# Designing a nanobody against a Bacteroidales 4Fe-4S ferredoxin-type domain-containing protein

Target sequence: MQRMNRRQWLGRVGGIAFGSMAFTSCGTRPEALAEVENVSPRVADAYEPISQIDCVACDNCMPCPYGINIPDNLIFVDQARYRGYLPGELDDQDFKSKADIFFDRFCNSIPDPQQAQHCINCGQCLPMCPDHIDIPRRMAQITALTDLVRNLRCLEK

Starting nanobody, numbered sequentially along the chain: EVQLLESGGGLVQPGGSLRLSCAASGRLGRLVSMAWFRQAPGKERELVSEINFLDSIDYADSVKGRFTISRDNSKNTLYLQMNSLKPEDTAVYYCNALLIIDRRVREYWGQGTLVTVSS

The two are predicted to dock like this:
Amino acid sequence: MQRMNRRQWLGRVGGIAFGSMAFTSCGTRPEALAEVENVSPRVADAYEPISQIDCVACDNCMPCPYGINIPDNLIFVDQARYRGYLPGELDDQDFKSKADIFFDRFCNSIPDPQQAQHCINCGQCLPMCPDHIDIPRRMAQITALTDLVRNLRCLEK
Amino acid sequence: EVQLLESGGGLVQPGGSLRLSCAASGRLGRLVSMAWFRQAPGKERELVSEINFLDSIDYADSVKGRFTISRDNSKNTLYLQMNSLKPEDTAVYYCNALLIIDRRVREYWGQGTLVTVSS
Repeated sequence: MQRMNRRQWLGRVGGIAFGSMAFTSCGTRPEALAEVENVSPRVADAYEPISQIDCVACDNCMPCPYGINIPDNLIFVDQARYRGYLPGELDDQDFKSKADIFFDRFCNSIPDPQQAQHCINCGQCLPMCPDHIDIPRRMAQITALTDLVRNLRCLEK
Repeated sequence: EVQLLESGGGLVQPGGSLRLSCAASGRLGRLVSMAWFRQAPGKERELVSEINFLDSIDYADSVKGRFTISRDNSKNTLYLQMNSLKPEDTAVYYCNALLIIDRRVREYWGQGTLVTVSS
């Protein structure tokens, strides 16, 4: 149980990371999302469904030199799966709704500087995990999902 | 062994209030989430509200604005404040916890507490 999240979320409406890629207001849910088939090929190709991770928050991998709260990101994904809002395959009927819910709750729960998208795949965490979680791969999976939602919310044409 | 004990259920008139408590005991490990579920007669069990390890809270649409989930970490107790109760809220309410114990995520349920909303 962690006490510090309360501060991180005060006043952080729309506190989504500032991608320089023409995002206008990706922290606010738009009235309509783009169609999945219209996301960029790069974003679609990077996405894969995220299987069970089983992080136990031992903290052996912490601190990440790039600011990522590794256990928070990993446990959030498994909790989202358990509660039914982790999206699966791109062609699932409920993909868009689950992905949008995941994005809102992820961004409201984990401060931007601590999010998976800051991973550079340096590999320093890998030997530290007693459960042999491929942490850089999992960070990339989370990032691909959140990038996909940014596309769905901010796609041009 | 982890045990969840609900209390605070009872009979209440429409528009009334109740506060449910769930006391957690035993070797609790690390919290992933705690939640309230309910099951009305002849219906499937449904999620009412959840608070996760990051203090992010979610409510079922049917209870938003009327119910408030909270927890007291010093007492290992989860609460559900239920205001403006309606006959449709009549159900057995169950406490649920997801915990990391012995390097595994494990799910625990309480025995339930009955809430009846009737004039």

All structures here are computed rather than measured, so read each effect on binding as a prediction.

## Design 1: Positions 33 and 54

Q: Are S33→A and L54→F together favourable or unfavourable for binding?

A: Unfavourable, the prediction says. In CDR1, S33 hydrogen-bonds to target R83, while alanine has no hydroxyl and only grazes it. In CDR2, L54 rests against target D72 and S109, but phenylalanine keeps only D72. Nearby, binder S56 also loses its hydrogen bond to target S109. Either change could be responsible, and we keep the starting design.

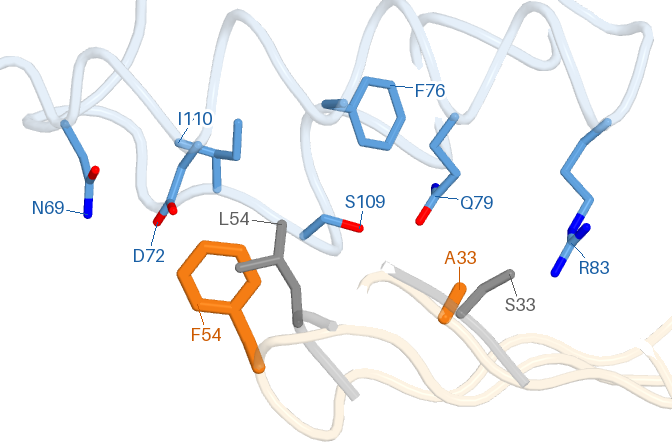
S33→A and L54→F near target D72, R83 and S109, with old side chains in gray, new ones in orange and target residues in blue. Dashes in these pictures mark polar contacts in a single prediction; the text goes by what most predictions agree on, which may be fewer bonds.

## Design 2: Position 53

Q: In short, what is the expected effect of F53→Y on binding?

A: Essentially none. The CDR2 phenylalanine lies against target D72 and I75. Tyrosine adds a hydroxyl and hydrogen-bonds to D72, but gives up that packing, so gain and loss may cancel. The starting design stays.

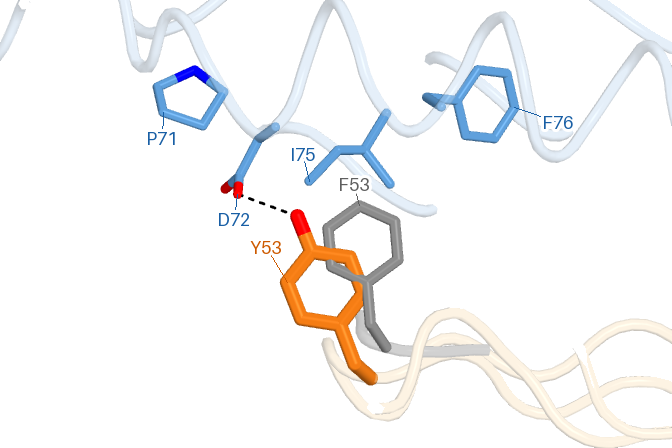
F53→Y beside target D72, I75 and F76.

## Design 3: Positions 53 and 103

Q: Does the variant with F53→L and R103→V bind less well than the best design so far?

A: Yes, it is predicted to bind far less well. Leucine removes the ring that meets target D72 and I75. In CDR3, valine replaces an arginine that touches target V56 and forms a salt bridge with target D131. No reliable bound structure emerges, so we cannot examine the new contacts. Neither change is kept.

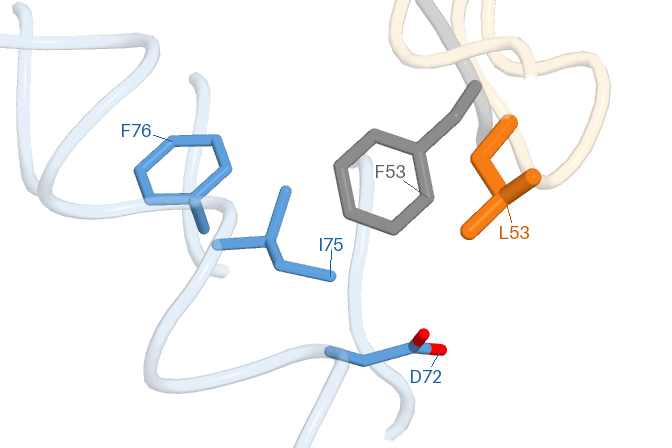
F53→L with target D72, I75 and F76.

## Design 4: Positions 53 and 55

Q: How does the variant with F53→Y and D55→Y bind compared with the best design so far?

A: More weakly, as modelled. Y53 hydrogen-bonds to target D72 and this time retains the packing on target I75. Since F53→Y alone looks neutral, suspicion falls on D55→Y. Yet neither residue at this CDR2 position touches the target consistently, so the contacts don't explain the decline. We drop both changes.

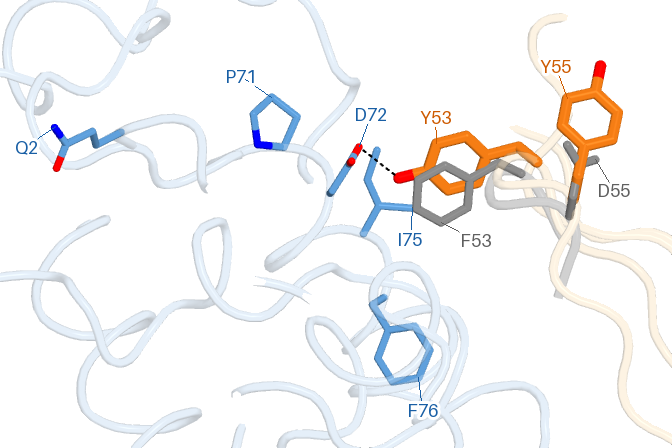
F53→Y and D55→Y with target D72, I75 and F76.

## Design 5: Position 53

Q: Does F53→W improve binding over the best design so far?

A: Yes, predicted binding improves. Tryptophan preserves phenylalanine's packing against target D72 and I75, extends it to F76, and hydrogen-bonds to D72. Its broad ring system with an NH donor seems well suited to a helix that presents an acid beside hydrophobic side chains. W53 is carried forward.

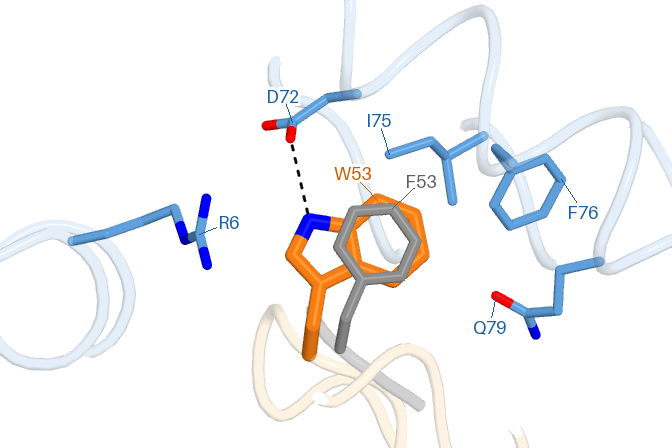
F53→W beside target D72, I75, F76 and Q79.

## Design 6: Positions 30 and 54

Q: Is pairing R30→F with L54→M favourable or unfavourable for binding?

A: Neither; the prediction looks neutral. In CDR1, F30 touches target A57 as arginine does, and adds target I75. Flexible M54 keeps leucine's contacts with target D72 and S109 and reaches I110. The binder also shifts on the target, and the extra packing brings no clear benefit. We keep R30 and L54.

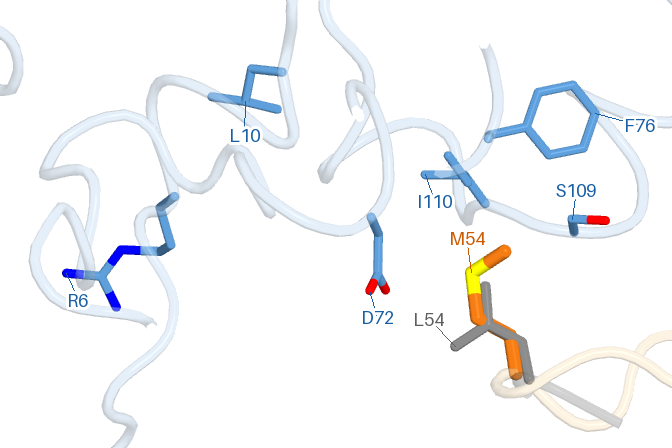
L54→M among target D72, S109 and I110.

## Design 7: Positions 50 and 103

Q: What effect should we expect from E50→Y with R103→V?

A: They are expected to diminish binding. In CDR2, E50 forms a salt bridge with target R83 and a hydrogen bond with Q79. Tyrosine loses these, though it still leans on R83 and hydrogen-bonds to target R105. V103 retains contact with target V56 but cannot pair with D131. Losing charge pairs at both sites is a plausible cause, and neither change stays.

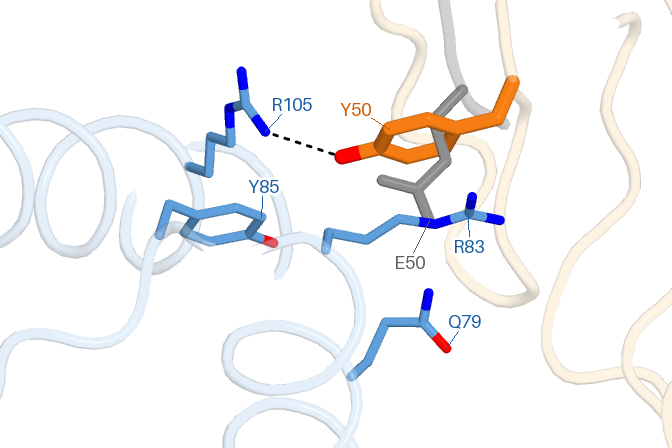
E50→Y near target Q79, R83 and R105.

## Design 8: Positions 30 and 33

Q: With R30→E and S33→W, does the nanobody bind less well than the best design so far?

A: Yes, less well in the prediction. E30 loses arginine's contact with target A57 and finds no steady partner. W33 abandons serine's hydrogen bond to target R83 and settles against I75 and Q79, while binder V32 loses those same contacts. The large ring may simply displace its neighbour. Both changes are discarded.

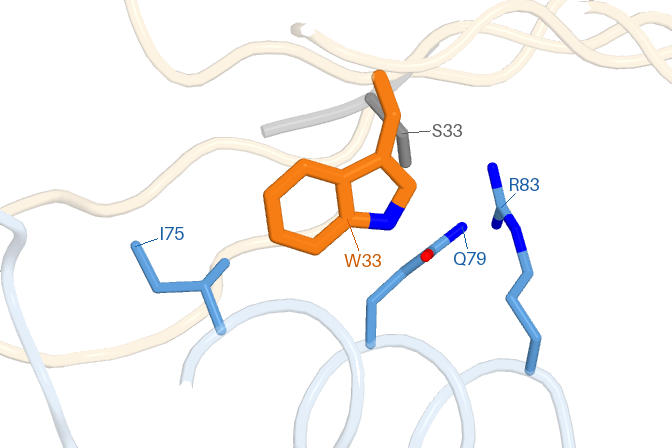
S33→W with target I75, Q79 and R83.

## Design 9: Positions 54 and 104

Q: How does the variant with L54→Y and R104→L compare with the best design so far?

A: It is predicted to bind much more weakly. Y54 keeps leucine's packing on target D72 and S109, adds I110 and P111, and hydrogen-bonds to D72 and Q114. In CDR3, position 104 only brushes target V56, before and after. These richer contacts don't account for the drop, and the pair is set aside.

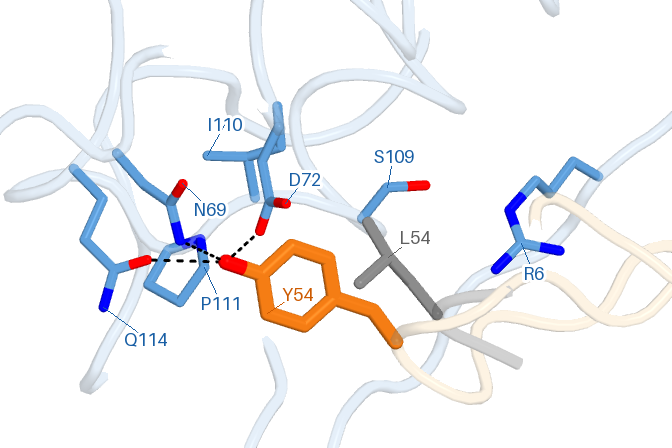
L54→Y among target D72, S109, I110, P111 and Q114.

## Design 10: Positions 32 and 96

Q: Do V32→L and N96→Q improve on the best design so far?

A: Yes, modelled binding improves. In CDR1, leucine covers target I75 and Q79 as valine does, with a larger side chain. In CDR3, glutamine preserves asparagine's hydrogen bond to target R83 and adds one to Y82, probably through its longer reach. We cannot divide the credit, and both changes go forward.

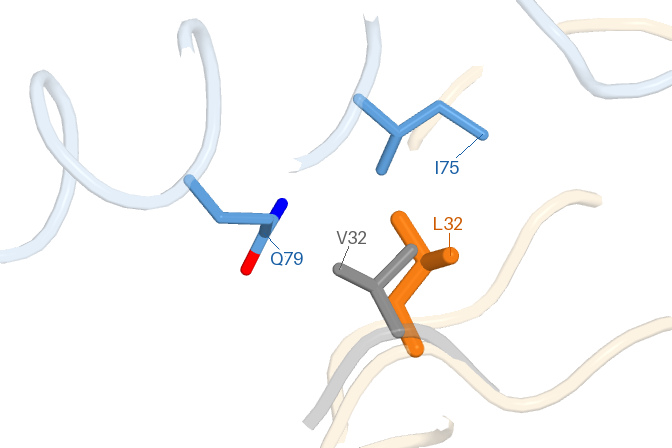
V32→L against target I75 and Q79.

## Design 11: Positions 53 and 96

Q: Are W53→F and Q96→N, which restore two starting residues, favourable or unfavourable?

A: Strongly unfavourable, according to the prediction. F53 packs against target D72 and I75, but lacks tryptophan's hydrogen bond to D72 and its reach to F76 and Q79. N96 holds target R83 and lets go of Y82. The result agrees with tryptophan's advantage in design 5, though both reversals may contribute. W53 and Q96 remain.

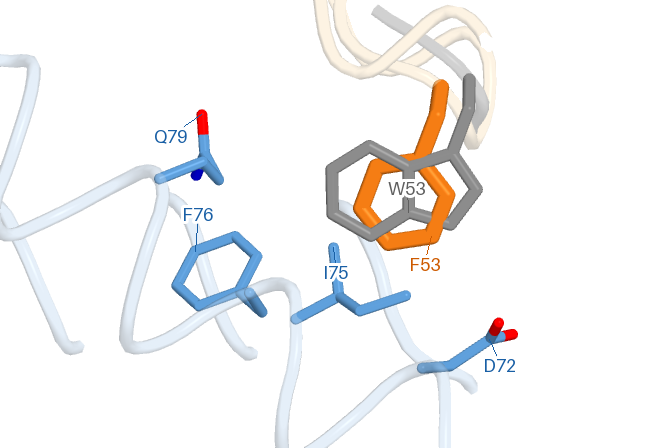
W53→F beside target D72, I75, F76 and Q79.

## Design 12: Positions 50 and 100

Q: What is the expected effect of E50→D with I100→L?

A: They are expected to enhance binding. The shorter acid still touches target R83, but its salt bridge moves from R83 to R105, which binder D58 stops pairing with. Binder S56 gains hydrogen bonds to target R105. In CDR3, leucine sits against target V56 just as isoleucine does. The reorganised polar network may explain the gain, although neither change is tested alone. Both are kept.

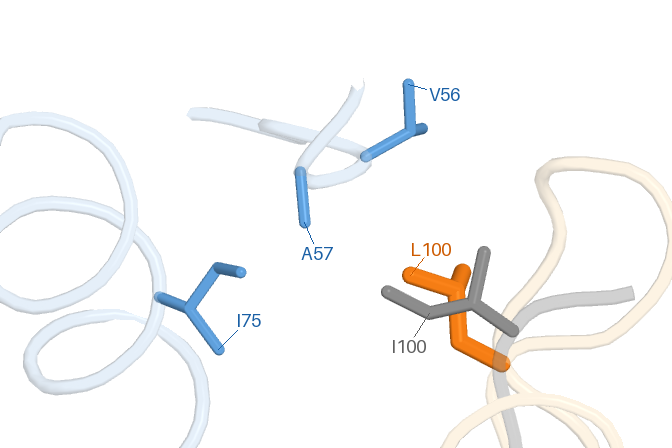
I100→L near target V56, A57 and I75.

## Design 13: Positions 57 and 107

Q: Does the variant with I57→S and E107→V bind less well than the best design so far?

A: No, it is predicted to bind better. In CDR3, valine trades glutamate's hydrogen bond to target Y82 for nonpolar packing against it. Position 57 in CDR2 hardly meets target R105 with either side chain, but binder N52 and S56 gain hydrogen bonds to target S109. The new packing or a better-seated CDR2 could be helping, and we carry both changes forward.

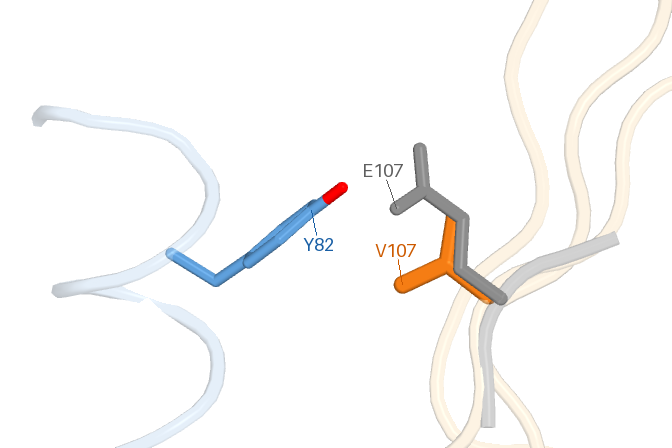
E107→V beside target Y82.

## Design 14: Positions 32 and 56

Q: How does binding with L32→F and S56→I compare with the best design so far?

A: It is much weaker in the model. F32 loses leucine's contact with target I75. Binder S56 hydrogen-bonds to target R105 and S109, whereas isoleucine, lacking a hydroxyl, merely rests against S109. The binder shifts, and its L54 comes away from target D72 and S109. Added bulk at either site may unseat it, so L32 and S56 stay.

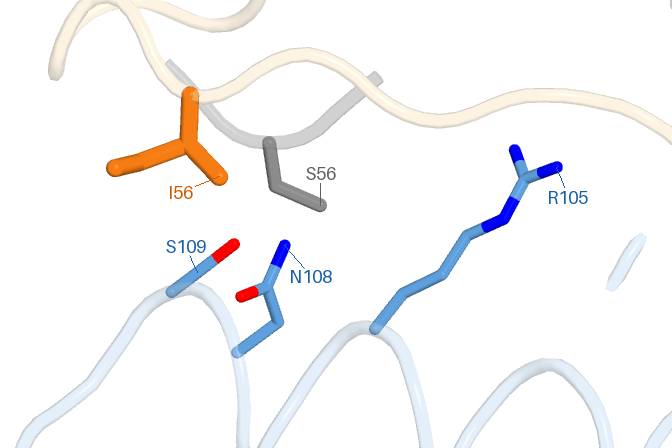
S56→I near target R105, N108 and S109.

## Design 15: Positions 33 and 35

Q: Is binding improved by S33→D and A35→E?

A: No, predicted binding declines sharply. S33's hydrogen bond to target R83 becomes a salt bridge. E35, also in CDR1, forms another where alanine scarcely reaches, and binder D50 joins in. Meanwhile, binder Q96 loses its hydrogen bond to that arginine. Acids crowded around one positive charge may repel each other and be costly to strip of water. Neither change is kept.

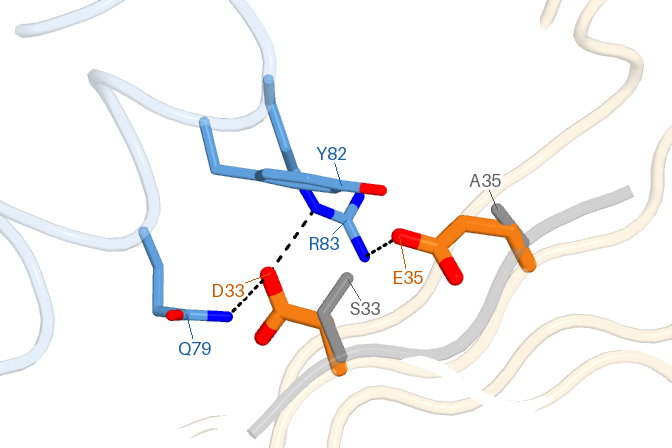
S33→D and A35→E around target Q79, Y82 and R83.

## Design 16: Positions 54 and 100

Q: Is the combination of L54→V and L100→R favourable or unfavourable?

A: The prediction is very unfavourable. Shorter V54 still touches target S109 but loses leucine's contact with D72. R100 stays against target V56 and adds a hydrogen bond to the backbone of target C55. The lost packing could be to blame, as could a charge beside that nonpolar valine. We keep both leucines.

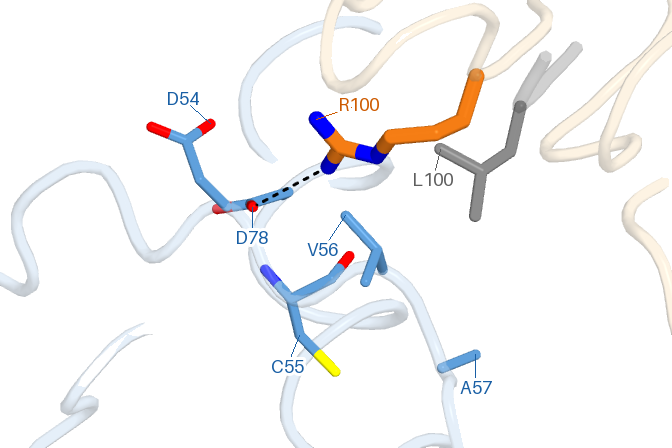
L100→R near target C55, V56 and A57.

## Design 17: Positions 57 and 96

Q: What should S57→L with Q96→N do to binding?

A: They are expected to have little or no effect. Binder position 57 remains at the fringe of target R105. N96 keeps the hydrogen bond to target R83 and loses the one to Y82. Unless L57 compensates, that bond seems dispensable, which suggests W53→F drives the decline in design 11. The best design so far stands.

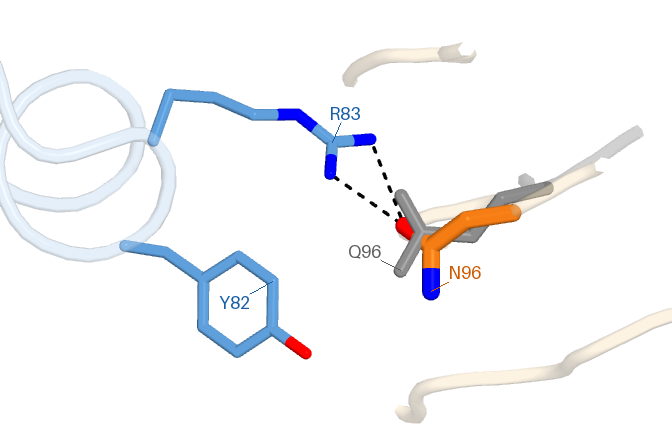
Q96→N beside target Y82 and R83.

## Design 18: Positions 54 and 100

Q: Does the variant with L54→I and L100→A bind less well than the best design so far?

A: Yes, far less well as computed. Isoleucine, which branches closer to the backbone, loses leucine's packing on target S109 and only skims D72. A100 still touches target V56, but with less surface to offer. The binder shifts, and its W53 loses target F76 and Q79. Either change might trigger this, and neither is kept.

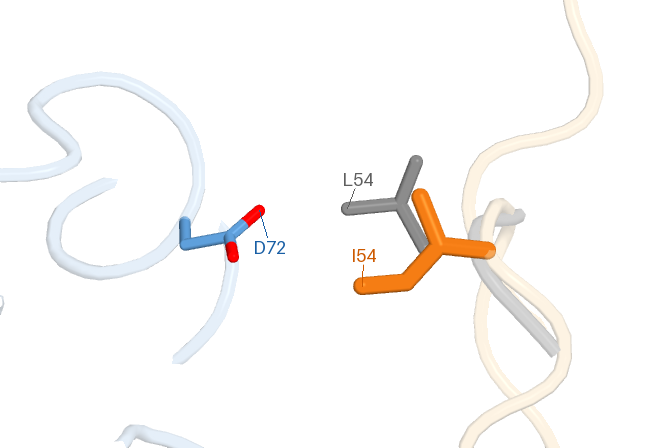
L54→I near target D72, with the old binder laid onto the new pose.

## What this target wants from a binder

The best overall is design 13, predicted to bind far better than the start, with a confidently modelled interface. It carries V32→L, E50→D, F53→W, I57→S, N96→Q, I100→L and E107→V.

Final sequence: EVQLLESGGGLVQPGGSLRLSCAASGRLGRLLSMAWFRQAPGKERELVSDINWLDSSDYADSVKGRFTISRDNSKNTLYLQMNSLKPEDTAVYYCQALLLIDRRVRVYWGQGTLVTVSS

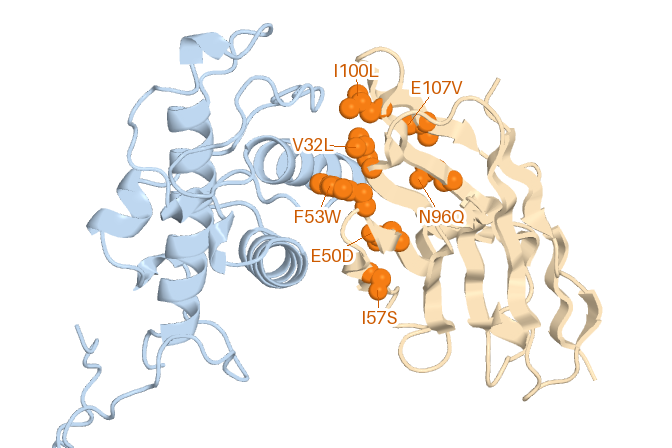
The whole final complex, with the target in pale blue, the binder in pale orange and the side chains that differ from the start as orange spheres.

The predictions most clearly favour tryptophan at binder position 53, spread over target I75, F76 and Q79 and hydrogen-bonded to D72. It is the only change that helps when tested alone, so the remaining advice is less certain.

Around target R83, R105 and S109, the predictions favour polar side chains: binder S33 and an amide at 96 for R83, D50 and S56 for R105, and N52 and S56 for S109. Elsewhere they favour medium-sized hydrophobic residues: binder L32 on target I75, L54 on D72 and S109, L100 on V56, and L98 and V107 on Y82. Binder R103 adds a salt bridge to target D131.

The predictions argue against crowding acids around target R83, replacing binder S33 or R103, and adding bulk at binder positions 32 and 56 together. At binder position 54, every design with an aromatic residue, valine or isoleucine fares worse, while the one with methionine holds level. Extra contacts alone do not guarantee better predicted binding.